User: A phenylalanine on one of the target's helices sits amid the site this minibinder is designed to cover. The target is a DUF1273 domain-containing protein from Nostocales.

Target sequence: MSKIVAGTGHRPNRCYPLEGQTFERMIELCKASLQKMQATEVISGMAIGFDQALATAAIKLNLPLTAAVPFAEQDAKWTPEDISRWENILFQAKTIVFVDRQDGYLVRSSPGQYHVDKLKKRNQWMIDHCDEVLALYDGGNGGTAHCVGYAESQEKYVLNAWKSWIKYGATSICP

Starting binder: MTVEEFKAMFEKQFQEALKEYKKILAKEKKILLKKMGGMKKAINNFLANKKLAFIDDFKAEYHRELKQFKKENS

The predicted pose of the binder on its target:
């Protein structure tokens, strides 16, 4: 039975409040969450932090990955390490979708270039094409909360892994 | 060779090939900026798309080779 899981989560600055929380442990959390949800396919928005950890988890689980890229220059201002990870994930993904080229998700700007609304359209596209959502957020306002709200308005189940994530920090002070 | 070893080999080949291609793109960027400096945003977008096209081409070859490898080793 097919189950497409899309991800939405806080950027790194809000996801590592406790010592011992690392990108590698976030990958393990994503793997466990995807298995619990019985995901058969994954959609990632490809942002640094949670999105890339989720994408990496999908690859490690041999699940088909769709990379929902908001615009071609998404990586333009990232560190070399984050760019390399993005490139390697794109190579391994089953499908790359450039959301700012999709009918119904266009933004009045040049294709491939940054615009804040392209991030919102990327989130909308992911929710419109998934069955369930894996979220990682503390409940506070922001882009993740907005994405979760949209998913709920579309009657899609959202699993928020934040409580489990906090437990990783509390139990893994010395990794 | 196992399927996992084949995949790892192609991943390494991809990483090495992309590294060299990015050097080519960096040289092209310098040339284009000297000739068309007022078009910096368009040049950046063009080069970003060239990198993504390279990734797509490499992925297509990888999938063809993986499918053939699995057929011959099943």
């Amino acid at each position: 039975m097919s189950k497409i899981v899309a991800g939405t989560g806080h950027r790194p600055n809000r996801c590592y409040p406790l010592e011992g929380q690392t990108f590698e442990r976030m990958i393990e959390l994503c793997k466990a969450s995807l298995q619990k949800m019985q995901a058969t396919e994954v959609i990632s928005g490809m942002a640094i932090g949670f999105d890339q950890a989720l994408a990496t988890a999908a690859i490690k689980l041999n699940l088909p990955l769709t990379a929902a890229v908001p615009f071609a220059e998404q990586d333009a201002k990232w560190t070399p390490e984050d760019i390399s990870r993005w490139e390697n994930i794109l190579f391994q993904a089953k499908t790359i979708v450039f959301v700012d080229r999709q009918d119904g998700y266009l933004v009045r700007s040049s294709p491939g270039q940054y615009h804040v609304d392209k991030l919102k359209k990327r989130n909308q596209w992911m929710i419109d094409h998934c069955d369930e959502v894996l979220a990682l957020y503390d409940g506070g306002n922001g882009g993740t909360a907005h994405c979760v709200g949209y998913a709920e308005s579309q009657e899609k189940y959202v699993l928020n892994a934040w409580k489990s994530w906090i437990k990783y920090g509390a139990t893994s002070i010395c990794p | 060779m196992t399927v996992e070893e084949f995949k790892a080999m192609f991943e390494k080949q991809f990483q090495e090939a992309l590294k060299e291609y990015k050097k080519i793109l960096a040289k092209e960027k310098k040339i284009l900026l000297k000739k068309m400096g007022g078009m910096k945003k368009a040049i950046n977008n063009f080069l970003a798309n060239k990198k993504l096209a390279f990734i797509d081409d490499f992925k297509a070859e990888y999938h063809r080779e993986l499918k053939q490898f699995k057929k011959e080793n099943s």

How do they fit together?

Model: Every structure and outcome here is computed, with none measured in an assay. That phenylalanine is the target's Phe91, surrounded by Phe14 from the binder's first helix and Ile55, Phe58, Lys59 and Tyr62 from its second. Nearby, target Glu87 forms salt bridges with binder Lys22 and Lys51, while binder Asn45 and Asn49 hydrogen-bond to target loops. Each mutant is compared with the parent sequence, meaning the best design up to that point.

User: Is binding gained or reduced with A42I?

Model: Neither; predicted binding is about the same, so the parent sequence stays. Ala42, in the binder's second helix, only grazes target Gln113, and isoleucine finds no lasting partner. Binder Lys41 now rests against Gln113, without evident benefit.

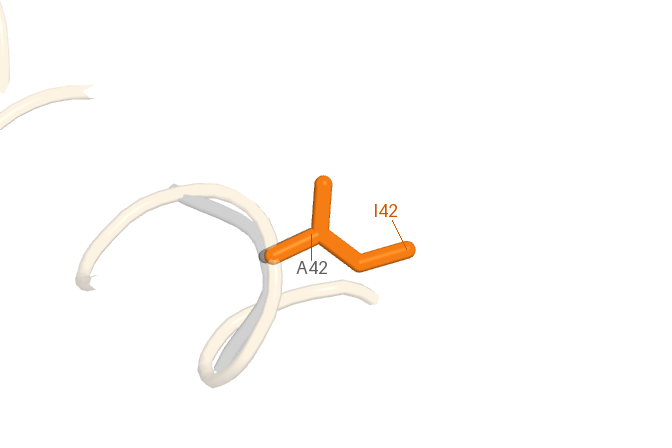
A42I, with the old side chain gray and the new one orange; target residues, blue in close-ups, are too distant to appear here. Each close-up shows one of several predicted models, with close polar atoms joined by dashes; the discussion ignores those that don't recur across predictions.

User: I'm worried F14N might wreck binding. Should I be?

Model: Yes, binding is predicted to worsen. Binder Phe14 lies against target Glu87, Asn88 and Phe91, whereas asparagine reaches only Phe91. Binder Lys59 also loses its hydrogen bonds to the backbone of target Leu90 and Phe91. New contacts appear elsewhere, but apparently cannot make up for the broad aromatic face.

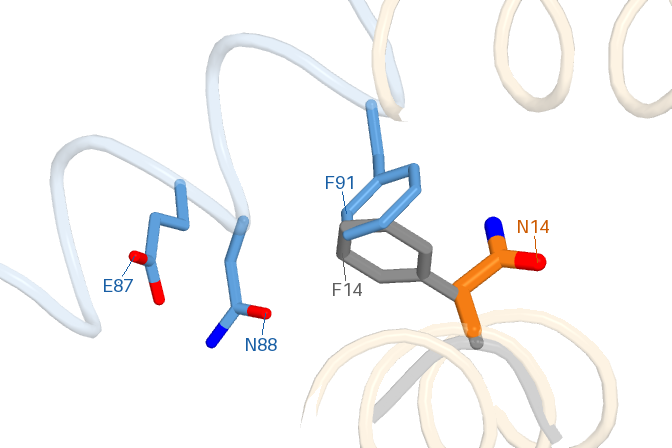
F14N beside target Glu87, Asn88 and Phe91.

User: Could K59Y cost the binder some of its grip on the target?

Model: Yes, the predicted grip loosens greatly. Binder Lys59 lies along target Leu90, Phe91 and Ile96 and hydrogen-bonds to the backbone of Leu90, Phe91 and Ala93. A target helix ends here, and lysine's flexible chain and positive tip suit the exposed carbonyls typical of such places. The tyrosine mutant has no reliable modelled placement.

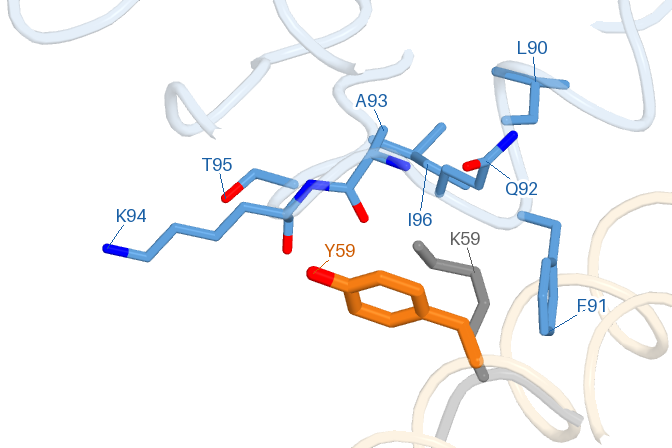
K59Y with the target stretch from Leu90 to Ile96.

User: How is the thermodynamic favourability of binding affected by K59F?

Model: It is predicted to go down sharply, and the binder's position becomes uncertain. Phenylalanine offers a hydrophobic surface but cannot donate lysine's side-chain hydrogen bonds. Like tyrosine, it is also rigid and uncharged, so shape and charge may both matter.

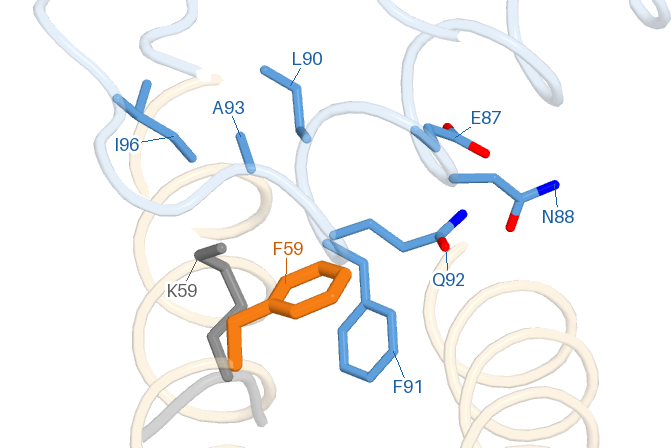
K59F laid onto the parent's pose, near target residues including Leu90, Phe91, Ala93 and Ile96.

User: Is binding gained or reduced with F10L?

Model: Reduced, according to the prediction. Phe10, in the binder's first helix, only brushes target Phe91, as does leucine. The mutant even adds hydrogen bonds from binder Lys7 to target Asn62 and from binder His63 to the backbone of target Ala93. The contacts don't explain the decline.

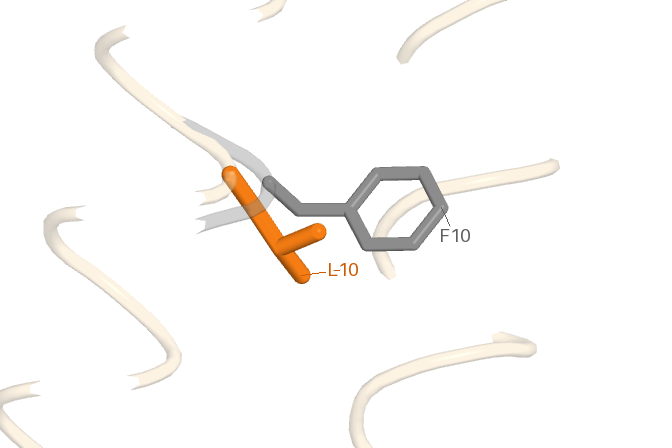
F10L, with no target residue near enough to draw.

User: Should I worry that A42H might harm binding?

Model: No, it seems to leave predicted binding alone. Histidine skims target Gln113 just as alanine does, and binder Glu11 gains a contact with target Phe91. Together with the isoleucine result, this suggests position 42 is too peripheral to matter much. Alanine stays.

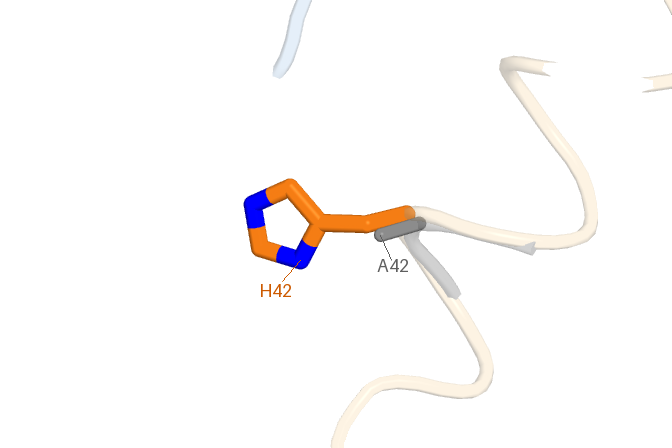
A42H, with no target residue within drawing range.

User: Could F14V cost the binder some of its grip?

Model: Yes, the modelled grip loosens severely, leaving no dependable bound arrangement. Valine is hydrophobic, but short and less suited to helices, and probably cannot span target Glu87, Asn88 and Phe91. Since asparagine also falls short, the ring's reach seems important.

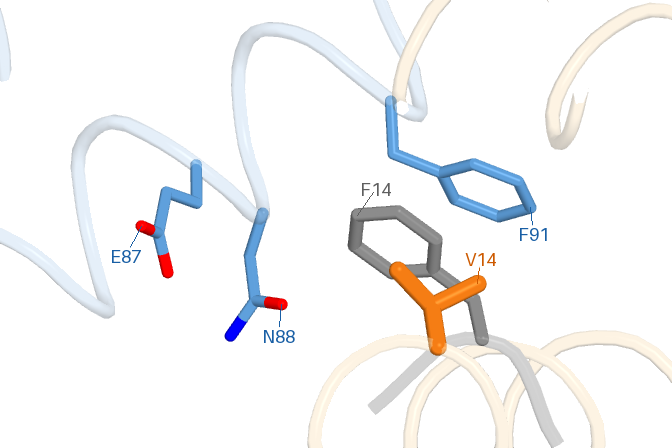
F14V next to target Glu87, Asn88 and Phe91.

User: What does I55E do to the favourability of binding?

Model: It goes down steeply in the prediction. Binder Ile55 nestles against target Glu87, Leu90 and Phe91, while the mutant cannot be placed with confidence. Glutamate would put a negative charge against hydrophobic side chains and beside another acid, a likely reason for the loss.

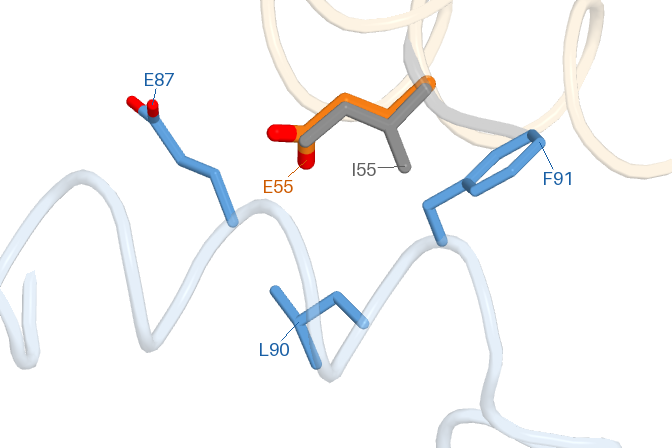
I55E laid onto the parent's pose, with target Glu87, Leu90 and Phe91.

User: Is binding gained or reduced with F58A?

Model: Gained, by a large predicted margin, and this mutant becomes the parent sequence. Alanine still touches target Phe91. Binder Lys7 and Gln15 gain hydrogen bonds to target Asn62 and Asn88, respectively, and binder Ala48 meets target Ala72. Binder Lys51 stops packing against target Glu87 but keeps the salt bridge, and binder Lys59 gives up its bonds to the backbone of target Leu90 and Phe91. The bulky ring may have crowded Phe91, so that removing it lets the helices settle differently.

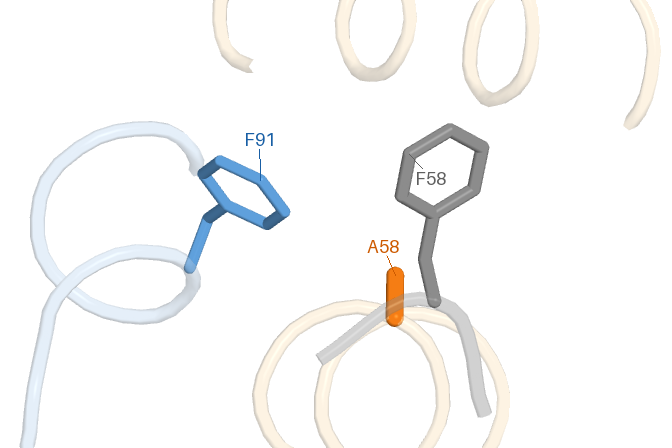
F58A beside target Phe91.

User: On this parent sequence, should I worry about K59Y?

Model: Yes, binding is again predicted to worsen greatly, with no trustworthy pose. Binder Lys59 now lies against target Phe91, Ala93 and Ile96 and hydrogen-bonds to the backbone of target Lys94. Its partners have shifted, but the spot still seems to need a slender, flexible donor.

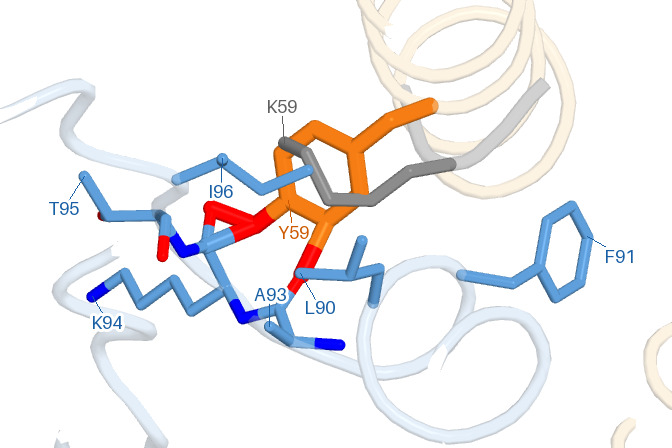
K59Y with target residues including Phe91, Ala93, Lys94 and Ile96.

User: Could K51I cost the binder some of its hold?

Model: Yes, the hold is expected to loosen drastically. Binder Lys51 forms salt bridges with target Asp75 and Glu87, and the mutant has no well-defined docked position. Isoleucine cannot pair with these acids, so losing the positive charge is the likely cause.

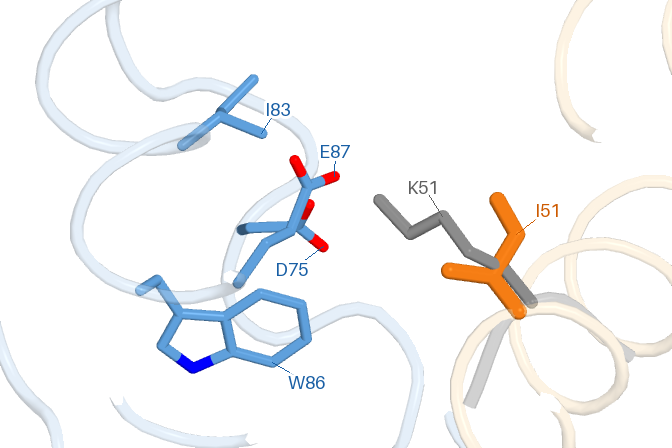
K51I laid onto the parent's pose, with target Asp75, Ile83, Trp86 and Glu87.

User: How is the thermodynamic favourability of binding affected by F10K?

Model: It is predicted to go up, making F10K/F58A the parent sequence. Lysine, like phenylalanine, hardly reaches target Phe91. Farther away, binder Asn45 gains hydrogen bonds with target Glu73 and Gln113, and binder Asn49 with the backbone of target Pro111, while binder Leu52 leaves target Trp86. The benefit looks indirect, since lysine's own contacts don't account for it.

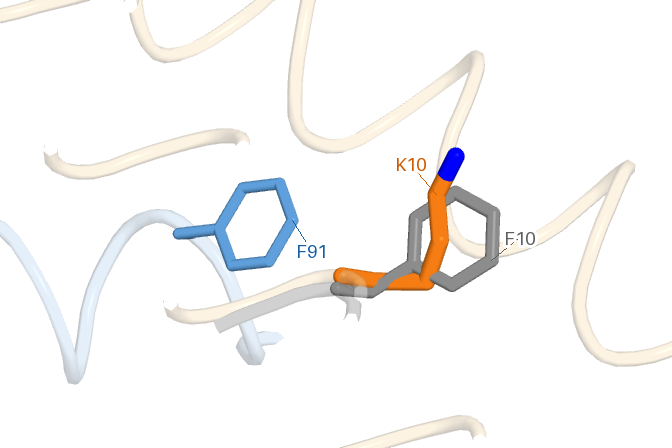
F10K with target Phe91.

User: Is binding gained or reduced with N49D?

Model: Neither; it's essentially unchanged in the prediction, and asparagine stays. Binder Asn49 hydrogen-bonds to target Arg101 and the backbone of Pro111, whereas aspartate makes a salt bridge with Arg101 alone. The charge pairing may simply offset the lost backbone bond, though other contacts come and go too.

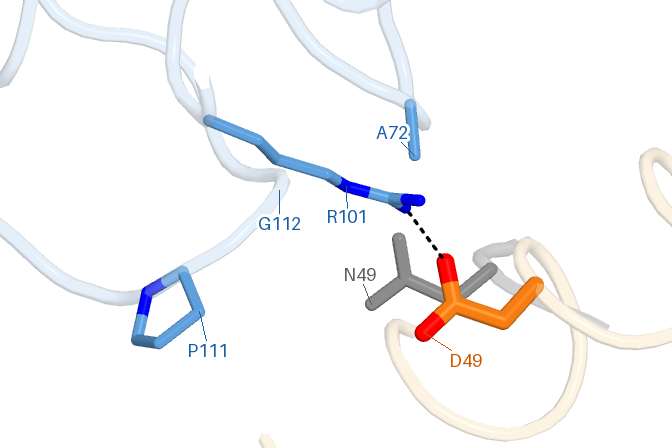
N49D among target Ala72, Arg101, Pro111 and Gly112.

User: I'm worried A48I might spoil binding. Should I be?

Model: No, computed binding stays about level, and the parent sequence is kept. Either side chain on the binder's second helix rests against target Ala72 and Glu73. Binder Leu52 regains target Trp86, but binder Asn45 loses hydrogen bonds to the target loops. The extra bulk seems to fit without adding anything overall.

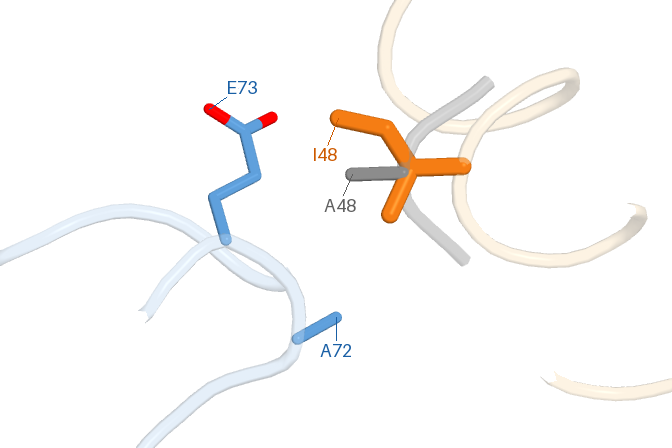
A48I beside target Ala72 and Glu73.

User: Could H63Q cost the binder some grip?

Model: No, the predicted grip stays much as before, so histidine is retained. His63, in the binder's second helix, hydrogen-bonds to the backbone of target Gln92 and Ala93 and touches Ala93 and Lys94. Glutamine keeps the Ala93 bond, while binder Lys59 picks up packing against Lys94, which may be enough to compensate.

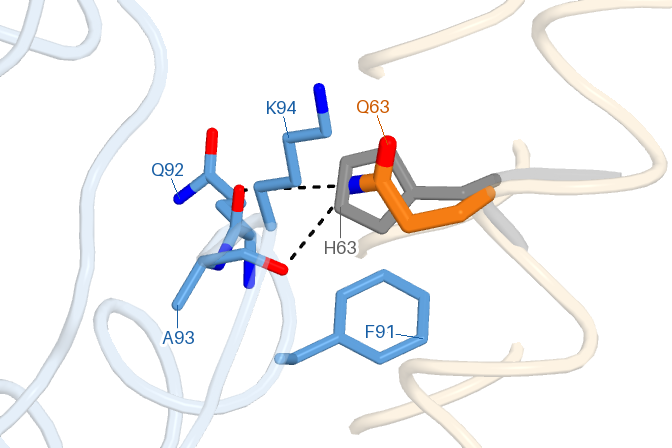
H63Q with target Phe91, Gln92, Ala93 and Lys94.

User: How does K10S affect the favourability of binding?

Model: It falls a long way in the prediction. Binder Lys10 makes only glancing contact with target Phe91, yet the serine mutant yields no convincing complex. The contacts offer no explanation, although serine's weaker tendency to form helices might contribute.

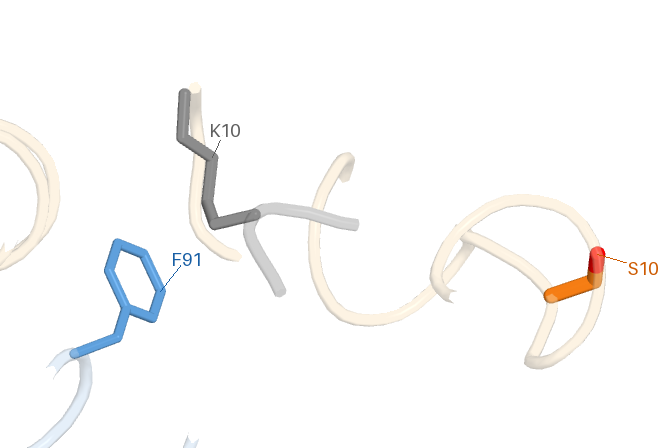
K10S laid onto the parent's pose, with target Phe91.

User: Is binding gained or reduced with Y62I?

Model: Predicted binding is greatly reduced. Binder Tyr62 covers target Phe91 and Gln92, while isoleucine keeps only Phe91. Despite some new contacts elsewhere, binder Lys7 loses its hydrogen bond to target Asn62, and binder Asn45 its bonds to the backbone of target Pro111 and Gln113. The longer aromatic side chain may help seat the whole binder.

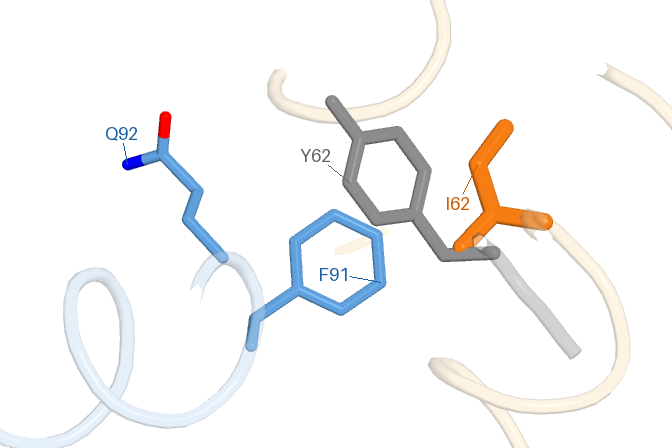
Y62I beside target Phe91 and Gln92.

User: Which design comes out best, and what does this target want from a binder?

Model: F10K/F58A ranks best, with far better predicted binding than the start and a confidently modelled interface.

Its sequence: MTVEEFKAMKEKQFQEALKEYKKILAKEKKILLKKMGGMKKAINNFLANKKLAFIDDAKAEYHRELKQFKKENS

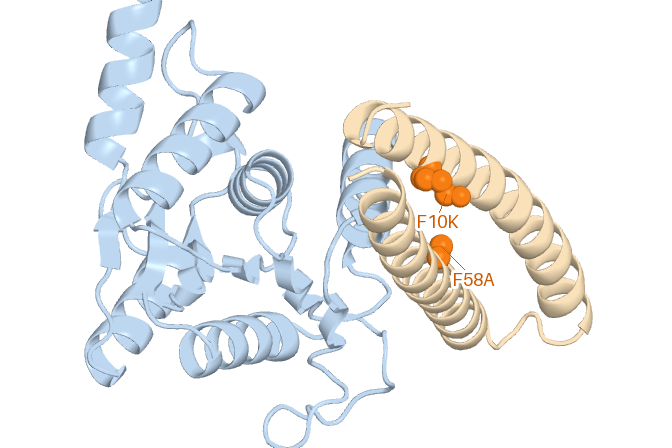
The whole final complex, with the target pale blue, the binder pale orange, and the side chains changed by F10K/F58A as orange spheres.

The predictions favor surrounding target Phe91 with side chains of well-matched size: aromatic rings at binder positions 14 and 62, hydrophobic isoleucine at 55, and small alanine at 58. They favor lysine at 51 to pair with target Asp75 and Glu87, and at 59 to reach the backbone where the target helix ends. Lysine is also the best residue tried at 10, for unclear reasons. Binder positions 42, 48, 49 and 63 tolerate the substitutions tried without benefiting.

The changes predicted to hurt are smaller side chains in place of the rings at 14 or 62, an acid at 55, a hydrophobic replacement at 51, aromatics at 59, and leucine or serine at 10. A bulky ring at 58 is also best avoided, even though it faces an aromatic partner.